Q: How does an antibody grip a strand-rich surface where arginines and glutamates lie among tyrosine, leucine and small polar side chains? The target is an Ig-like domain-containing protein from Nonomuraea.

Target sequence: MVGWCIAVLGAAMLAAPSTQAAGGYICVTGEFSQGRVSAENCAGNGLRDVTVIIWYGDAGTYTCRNATFYPLASHLEATGCAV

Starting antibody Fv: VH: EVQLQESGPSLVKPSQTLSLTCSVTGDSISSKLLSWIRKFPGNKLEYMGYITSSGNTYYHPSLKSRISITRDTSKNQHYLQLSSVTTEDTATYYCANGYFDYWGEGTLVTVSA VL: DIVLTQSPATLSVTPGDSVSLSCRASQSIGYLLHWYQQKSHESPRLLIKYEDERDSGIPSRFSGSGSGTDFTLSINSVETEDFGMYFCQQLYTDLHTFGGGTKLEIK

This is the structural model for those sequences.
């Protein structure tokens, strides 16, 4: 686990919510199917046009149109995703 | 195609524990978040909580002392337990997937002496 | 908790009318808002996701707009099958609260 990634993404979670928040997530595990990402142990921010990096499972870097982040569970549901 | 189906008793006595099952077909629950929602008489929807694919849970603050959401990935089932029920827990109970594009049919649970 | 206030509570219309339903959030939620239709004895049906994206199979007469705190569901030329309840839901916080609903009924 790269500590600088967690710290940066964790600090970004304190940003005010907005309609133009571009950003990204780094997730330990995740699944990709039919343009959707469901991922665990994520840190990051962003609502639209986000980059999602998954280390294990369906590992890769995804660009997703919409992201719903669950900060209490560190869980991400993202849609409109492509490799 | 994903399908969700709630099952459990339709009548529960006050002070007992309400136990419901959500059966998922067409997808594995190990890769998806699942939510429980209830609809009270009078058309009010209440989000009850979720369980993630890793087993992390979140519960509505007003239910936190009485609610438990669990899962069995080998059976593709999720479970809702709500303890110490009262007549105010009478509602139609739904499960839904993490994208909210699939909902179960709902099951009416009546809490009555 | 984020409160979603839907208005009006009831909307009486004739088929063919165009209508707009309002959902206002107590704080900014970006565009993390879904719209649902629910008919009697049915499960909620996702209509609009993420503020303005129609779910698969939803007719083009339904559209969503807004952002931040103010959101609108528009129905152009209401059809008889459109009568029922409409709910908004926010996904910005872990507690995915719903609005109180708008009843669309025949005049």
């Amino acid at each position: 686990m790269v500590g600088w990634c967690i710290a940066v993404l964790g600090a970004a979670m304190l940003a005010a919510p907005s309609t133009q928040a571009a950003g990204g997530y780094i997730c330990v595990t995740g699944e990709f199917s039919q343009g959707r990402v469901s991922a665990e142990n994520c840190a990051g921010n962003g609502l639209r046009d986000v980059t999602v990096i998954i280390w294990y499972g369906d590992a890769g870097t995804y660009t997703c149109r919409n992201a719903t982040f669950y900060p209490l569970a560190s869980h991400l549901e993202a849609t409109g995703c492509a490799v | 195609e994903v399908q969700l189906q709630e099952s459990g008793p339709s009548l529960v006595k006050p002070s007992q524990t309400l136990s419901l099952t959500c059966s998922v077909t067409g997808d594995s629950i190990s890769s998806k978040l699942l939510s429980w929602i209830r609809k009270f008489p009078g058309n009010k929807l209440e989000y009850m909580g979720y369980i993630t694919s890793s087993g992390n849970t979140y519960y509505h603050p007003s239910l936190k002392s009485r609610i438990s959401i669990t899962r069995d990935t080998s059976k593709n089932q999720h479970y809702l337990q709500l303890s110490s029920v009262t007549t105010e827990d009478t509602a139609t109970y739904y499960c839904a997937n993490g994208y909210f594009d699939y909902w179960g049919e709902g099951t009416l649970v009546t809490v009555s002496a | 908790d984020i409160v979603l206030t839907q208005s009006p509570a009831t909307l009486s219309v004739t088929p063919g009318d165009s209508v707009s339903l309002s959902c206002r959030a107590s704080q900014s939620i970006g565009y993390l808002l879904h719209w649902y239709q629910q008919k009697s004895h049915e499960s909620p049906r996702l209509l609009i996701k993420y503020e303005d994206e129609r779910d698969s199979g939803i007719p083009s007469r339904f559209s969503g707009s807004g952002s931040g705190t103010d959101f609108t569901l528009s129905i152009n030329s209401v059809e008889t099958e459109d009568f029922g309840m409409y709910f908004c839901q926010q996904l910005y916080t872990d507690l995915h609260t719903f609005g109180g609903g708008t009843k669309l009924e025949i005049k």

A: It has to accommodate both kinds of charge while covering the nonpolar patches. Every structure and binding effect here is a computational call from a model's assessment of the interface, and none is measured. Numbering is sequential along each chain. Binder residues are marked heavy or light, and the parent is the best design so far.

Q: Does predicted binding get better or worse with light Y31→H?

A: Better, most likely. In CDR-L1, tyrosine rests against target L47 and R48. Histidine keeps those contacts and hydrogen-bonds to target N66 and the L47 backbone, although light E51 loses its salt bridge to R48. The smaller ring's nitrogens seem well placed for these polar partners. This becomes the parent.

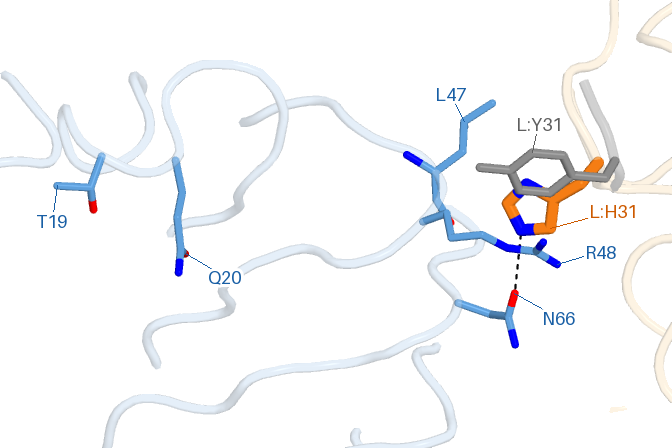
Light Y31→H near target L47, R48 and N66, with the old side chain gray, the new one orange and target residues blue. Dashes in these pictures mark polar contacts in a single prediction; only those that persist from model to model count as bonds in the text.

Q: Would one expect light Y50→H to bind less well than the parent?

A: Yes, weaker binding is predicted. This CDR-L2 tyrosine lies against target N66 and T79. Histidine adds a hydrogen bond to N66 but no longer reaches T79, suggesting that the larger ring's coverage is worth more. Tyrosine stays.

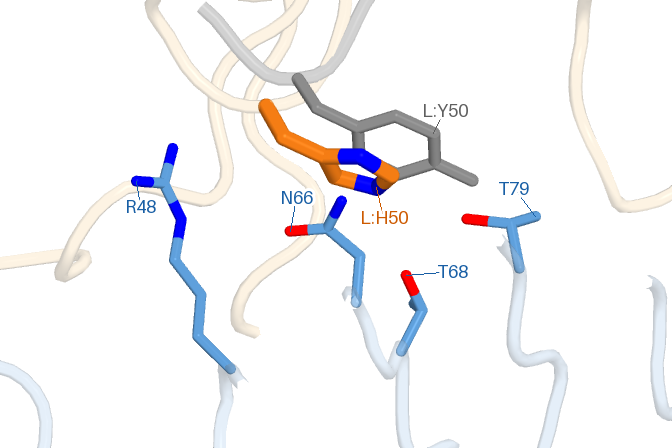
Light Y50→H beside target R48, N66, T68 and T79.

Q: What does heavy N56→W do to predicted affinity?

A: Nothing discernible. The CDR-H2 asparagine hydrogen-bonds to the backbone of target A73, whereas tryptophan leans on L72 and A73. Nonpolar contact apparently just offsets the lost bond, so the parent stands.

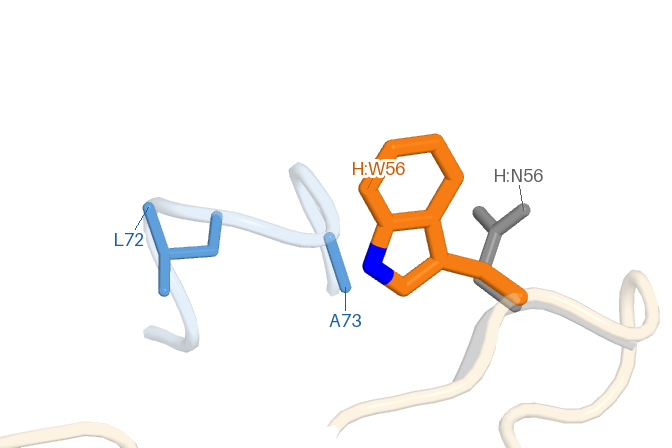
Heavy N56→W beside target L72 and A73.

Q: Is heavy S54→D bad news for predicted binding?

A: No, the prediction is good news. In CDR-H2, serine hydrogen-bonds to target E40. Aspartate still touches E40 but gives up that bonding and brings negative charges together, while light Y50 loses its backbone bond to target R48. The contacts do not explain the gain, but the replacement is carried forward.

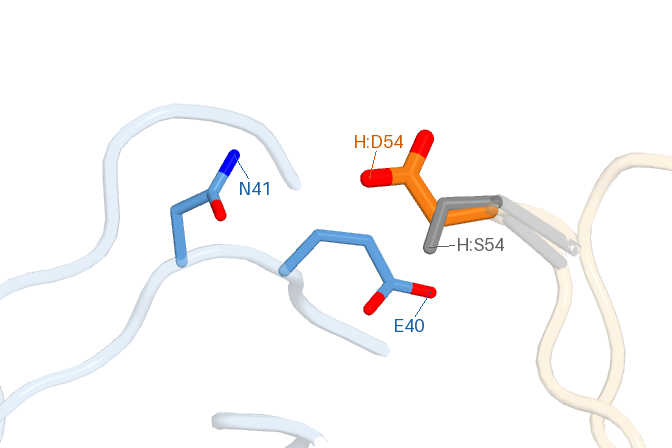
Heavy S54→D beside target E40 and N41.

Q: Do light H31→L and light E53→Y together improve modelled affinity?

A: No, predicted affinity drops sharply. Leucine touches only target L47 and cannot make histidine's hydrogen bonds. In CDR-L2, tyrosine rests on target R48 and N66, giving up glutamate's salt bridge to R65 and hydrogen bond to N66. The pose shifts, and heavy Y99 loses target R36 and E77. Removing polar anchors may be the cause, though neither replacement can be blamed alone. Both are dropped.

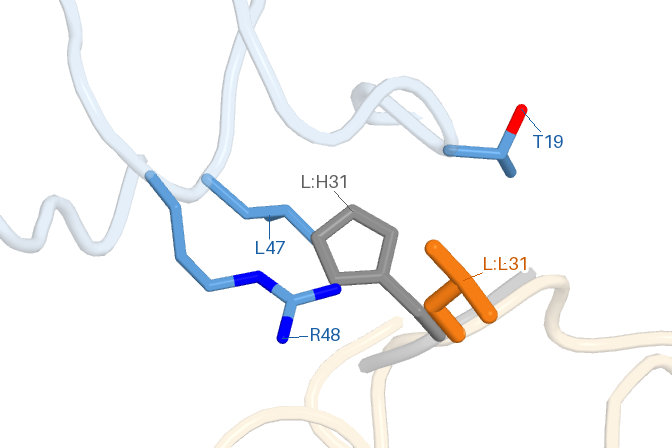
Light H31→L near target L47 and R48, with the old binder laid onto the new pose.

Q: With heavy S31→G and light Y92→W, is predicted binding better or worse?

A: Worse, the model suggests. The CDR-H1 serine only grazes target S38, and glycine makes no lasting contact. In CDR-L3, tryptophan sits on target L47 as tyrosine does. These small contact changes do not account for the decline or show which replacement causes it. The parent stands.

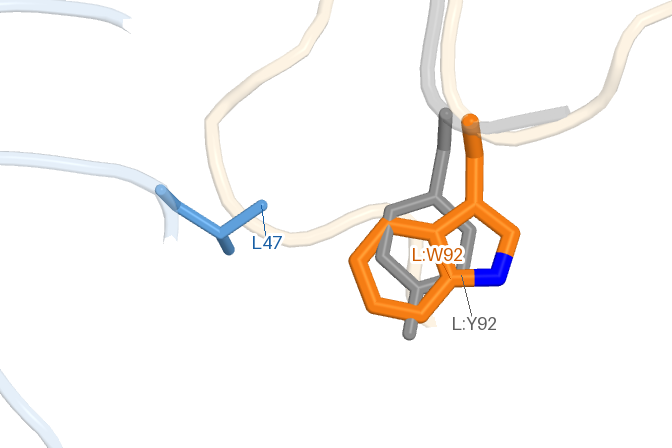
Light Y92→W beside target L47.

Q: Should light Y50→L be expected to bind less well than the parent?

A: Yes, much weaker binding is predicted. Tyrosine covers target N66 and T79, but with leucine the model cannot place the binder confidently, so there are no new contacts to interpret. A branched aliphatic group may be a poor substitute for a flat ring on this polar surface. Tyrosine remains.

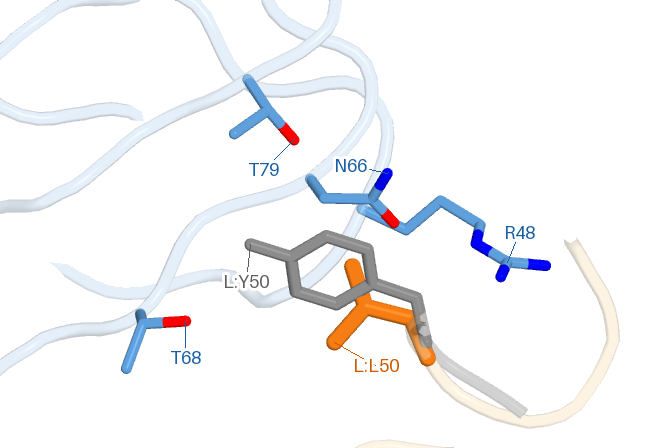
Light Y50→L near target R48, N66, T68 and T79, with the variant laid onto the earlier design's pose.

Q: How does the reversion light H31→Y affect computed affinity?

A: Predicted affinity decreases. Tyrosine touches only target R48, without histidine's bonds to N66 and the L47 backbone. Light E51 regains its salt bridge to R48, but light E53 loses its own to target R65. Histidine is thus preferred with either serine or aspartate at heavy 54, and it stays.

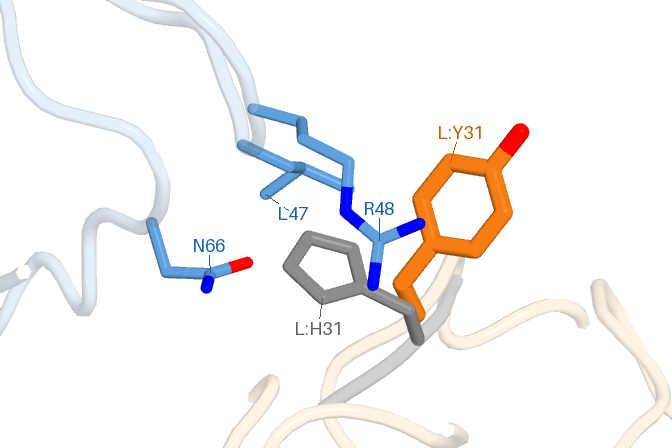
Light H31→Y beside target L47, R48 and N66.

Q: Are heavy Y99→R and light L91→I bad news for modelled binding?

A: Yes, very bad news in the prediction. The CDR-H3 tyrosine lies across target R36, E77 and T79 and hydrogen-bonds to E77. Arginine makes a salt bridge with E77 and a hydrogen bond to target S38, but puts positive charge beside R36. In CDR-L3, isoleucine touches target T68 just as leucine does. Repulsion from R36 is plausible, though the pair does not isolate it. Neither is kept.

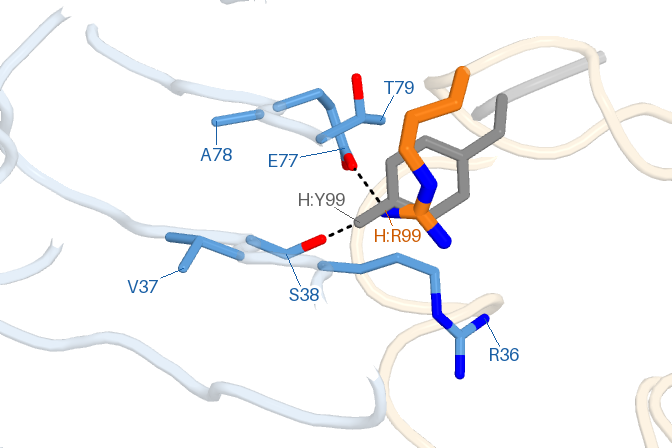
Heavy Y99→R among target R36, S38, E77 and T79.

Q: Is light L32→Q expected to improve affinity?

A: Yes, predicted affinity improves. The CDR-L1 leucine merely brushes target L47, A67 and T68. Glutamine settles against L47 and hydrogen-bonds to the A67 backbone, so its longer, amide-tipped side chain seems to suit this spot. Nearby, light Y50 leaves target T79 and bonds to T68 and R48, light E51 pairs with R48, and light H31 loses its N66 bond and its packing against L47. This is the new parent.

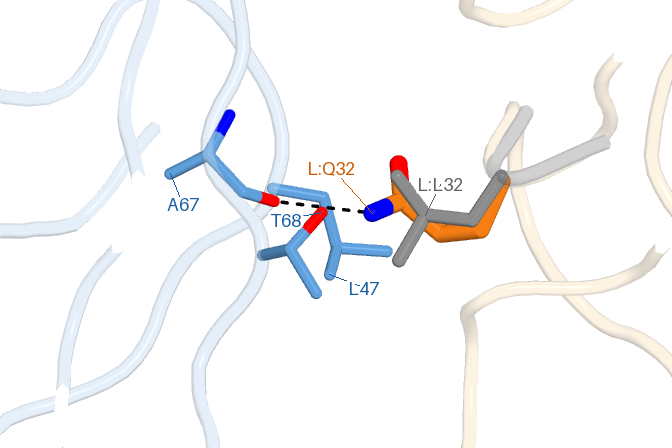
Light L32→Q beside target L47, A67 and T68.

Q: Is binding predicted to be better or worse with light Y50→R?

A: Much worse, by prediction. Tyrosine rests on target N66 and bonds to T68. Arginine bonds to N66 and the L47 backbone instead, but brings its charge close to target R48. The pose moves, and heavy Y99 loses target R36 and V37. Repulsion may contribute, but histidine and leucine also fare poorly, so the shared problem is probably losing tyrosine's fit. The parent is unchanged.

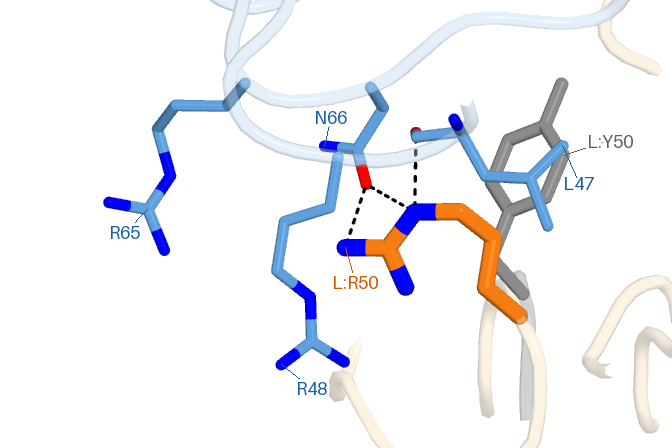
Light Y50→R near target L47, R48, R65 and N66, with the old binder laid onto the new pose.

Q: Is heavy T52→Y predicted to bind less well than the parent?

A: Yes, weaker binding is predicted. The CDR-H2 threonine sits against target H75. Tyrosine adds contact with A73 and hydrogen bonds to E40 and H75, but heavy Y50 loses target A73 and heavy S53 loses its E40 bond. The bulky ring may be displacing its neighbors. Threonine stays.

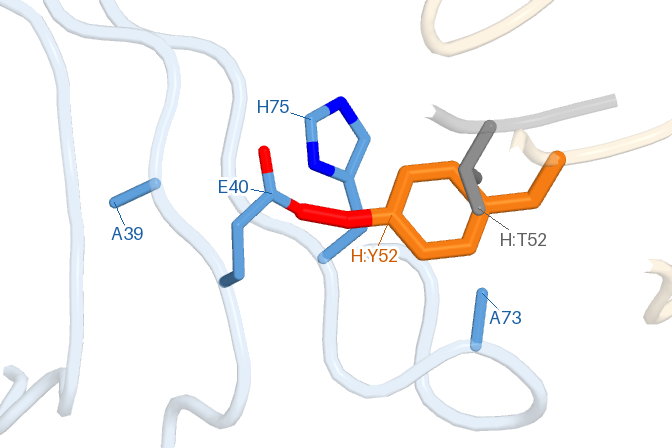
Heavy T52→Y beside target E40, A73 and H75.

Q: What is the computed effect of light D94→Y on affinity?

A: Predicted affinity falls steeply. The CDR-L3 aspartate touches target Y70 and L72, and tyrosine adds P71. Elsewhere, light L91 leaves target T68 and heavy D54 leaves E40. These changes hardly explain so large a loss, though the ring may disturb how the loop sits. Aspartate is retained.

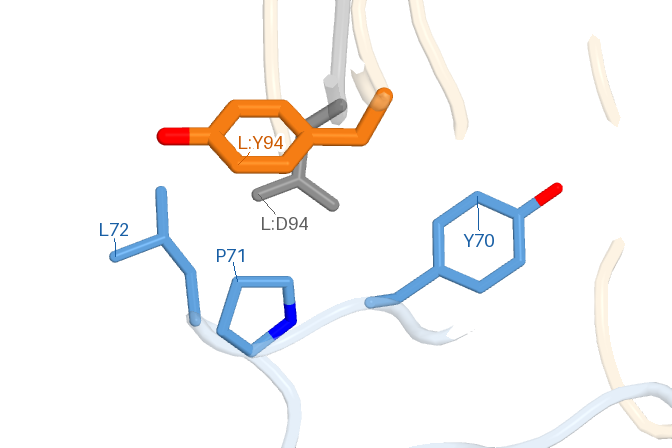
Light D94→Y beside target Y70, P71 and L72.

Q: Do heavy I29→L and heavy Y99→F spell trouble for modelled binding?

A: No, they are predicted to help. In CDR-H1, isoleucine has no consistent target contact, whereas leucine lies against target E31, S33 and S38. Nearby, heavy S28 gains a bond to E31 and heavy K32 meets S38. Phenylalanine still covers target R36, E77 and T79, without tyrosine's bonds to E77 and the V37 backbone. The hydroxyl therefore looks dispensable in this combination, but neither replacement can take sole credit. Both enter the parent.

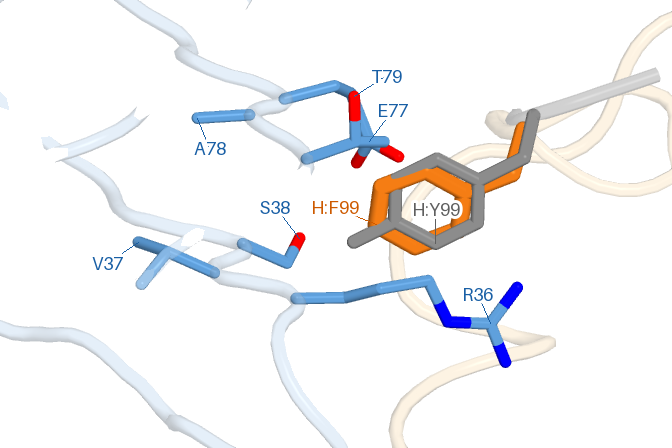
Heavy Y99→F among target R36, V37, E77 and T79.

Q: Is heavy D101→N expected to improve affinity?

A: No, predicted affinity is steady. The CDR-H3 aspartate forms a salt bridge with target R36, which neutral asparagine only skims. Light D55 pairs with R36 instead, perhaps compensating. The parent stands.

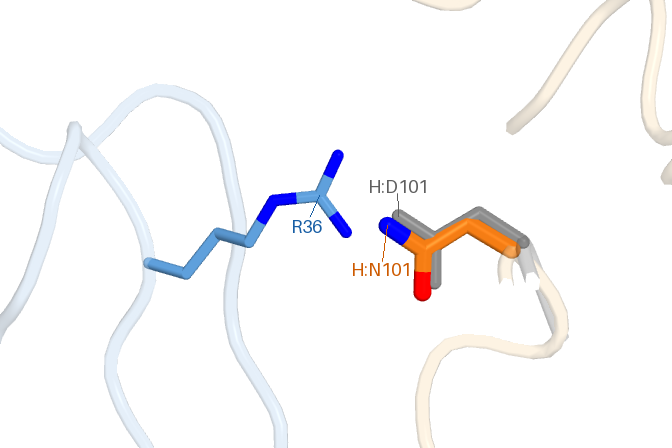
Heavy D101→N beside target R36.

Q: Which design is best overall?

A: The one carrying light Y31→H and L32→Q with heavy I29→L, S54→D and Y99→F. It is predicted to bind far better than the starting antibody, with a confidently modelled interface.

Final sequences: VH: EVQLQESGPSLVKPSQTLSLTCSVTGDSLSSKLLSWIRKFPGNKLEYMGYITSDGNTYYHPSLKSRISITRDTSKNQHYLQLSSVTTEDTATYYCANGFFDYWGEGTLVTVSA VL: DIVLTQSPATLSVTPGDSVSLSCRASQSIGHQLHWYQQKSHESPRLLIKYEDERDSGIPSRFSGSGSGTDFTLSINSVETEDFGMYFCQQLYTDLHTFGGGTKLEIK

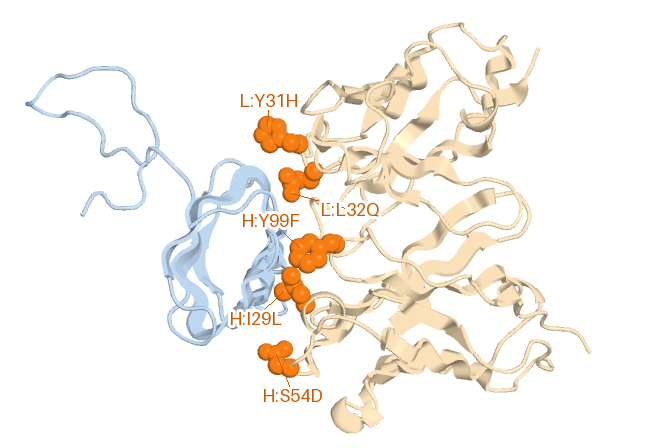
The whole final complex, with the target pale blue, the binder pale orange and side chains that differ from the start as orange spheres.

Q: What does this target want from a binder?

A: Around target L47, R48 and N66–T68, the predictions favor tyrosine at light 50, histidine at light 31 and a glutamine at light 32 that reaches the target backbone. Acidic light E51 and D52 meet the target's R48, and D52 also R65, in the final model.

Across target R36, E77 and T79, they favor a neutral aromatic ring at heavy 99, with phenylalanine accompanied by heavy L29 against target E31, S33 and S38. Heavy L33, heavy Y50 and light H96 cover target Y70, though they are untested. Aspartate is preferred to serine at heavy 54 for unclear reasons, while heavy 56 and 101 tolerate the replacements tried.

The predictions discourage replacing light Y50, putting tyrosine at heavy 52 or light 94 and, less certainly, placing arginine beside the target's arginines or removing the polar groups at light 31 and 53 together. An added contact seems worthwhile only if the surrounding interface still fits.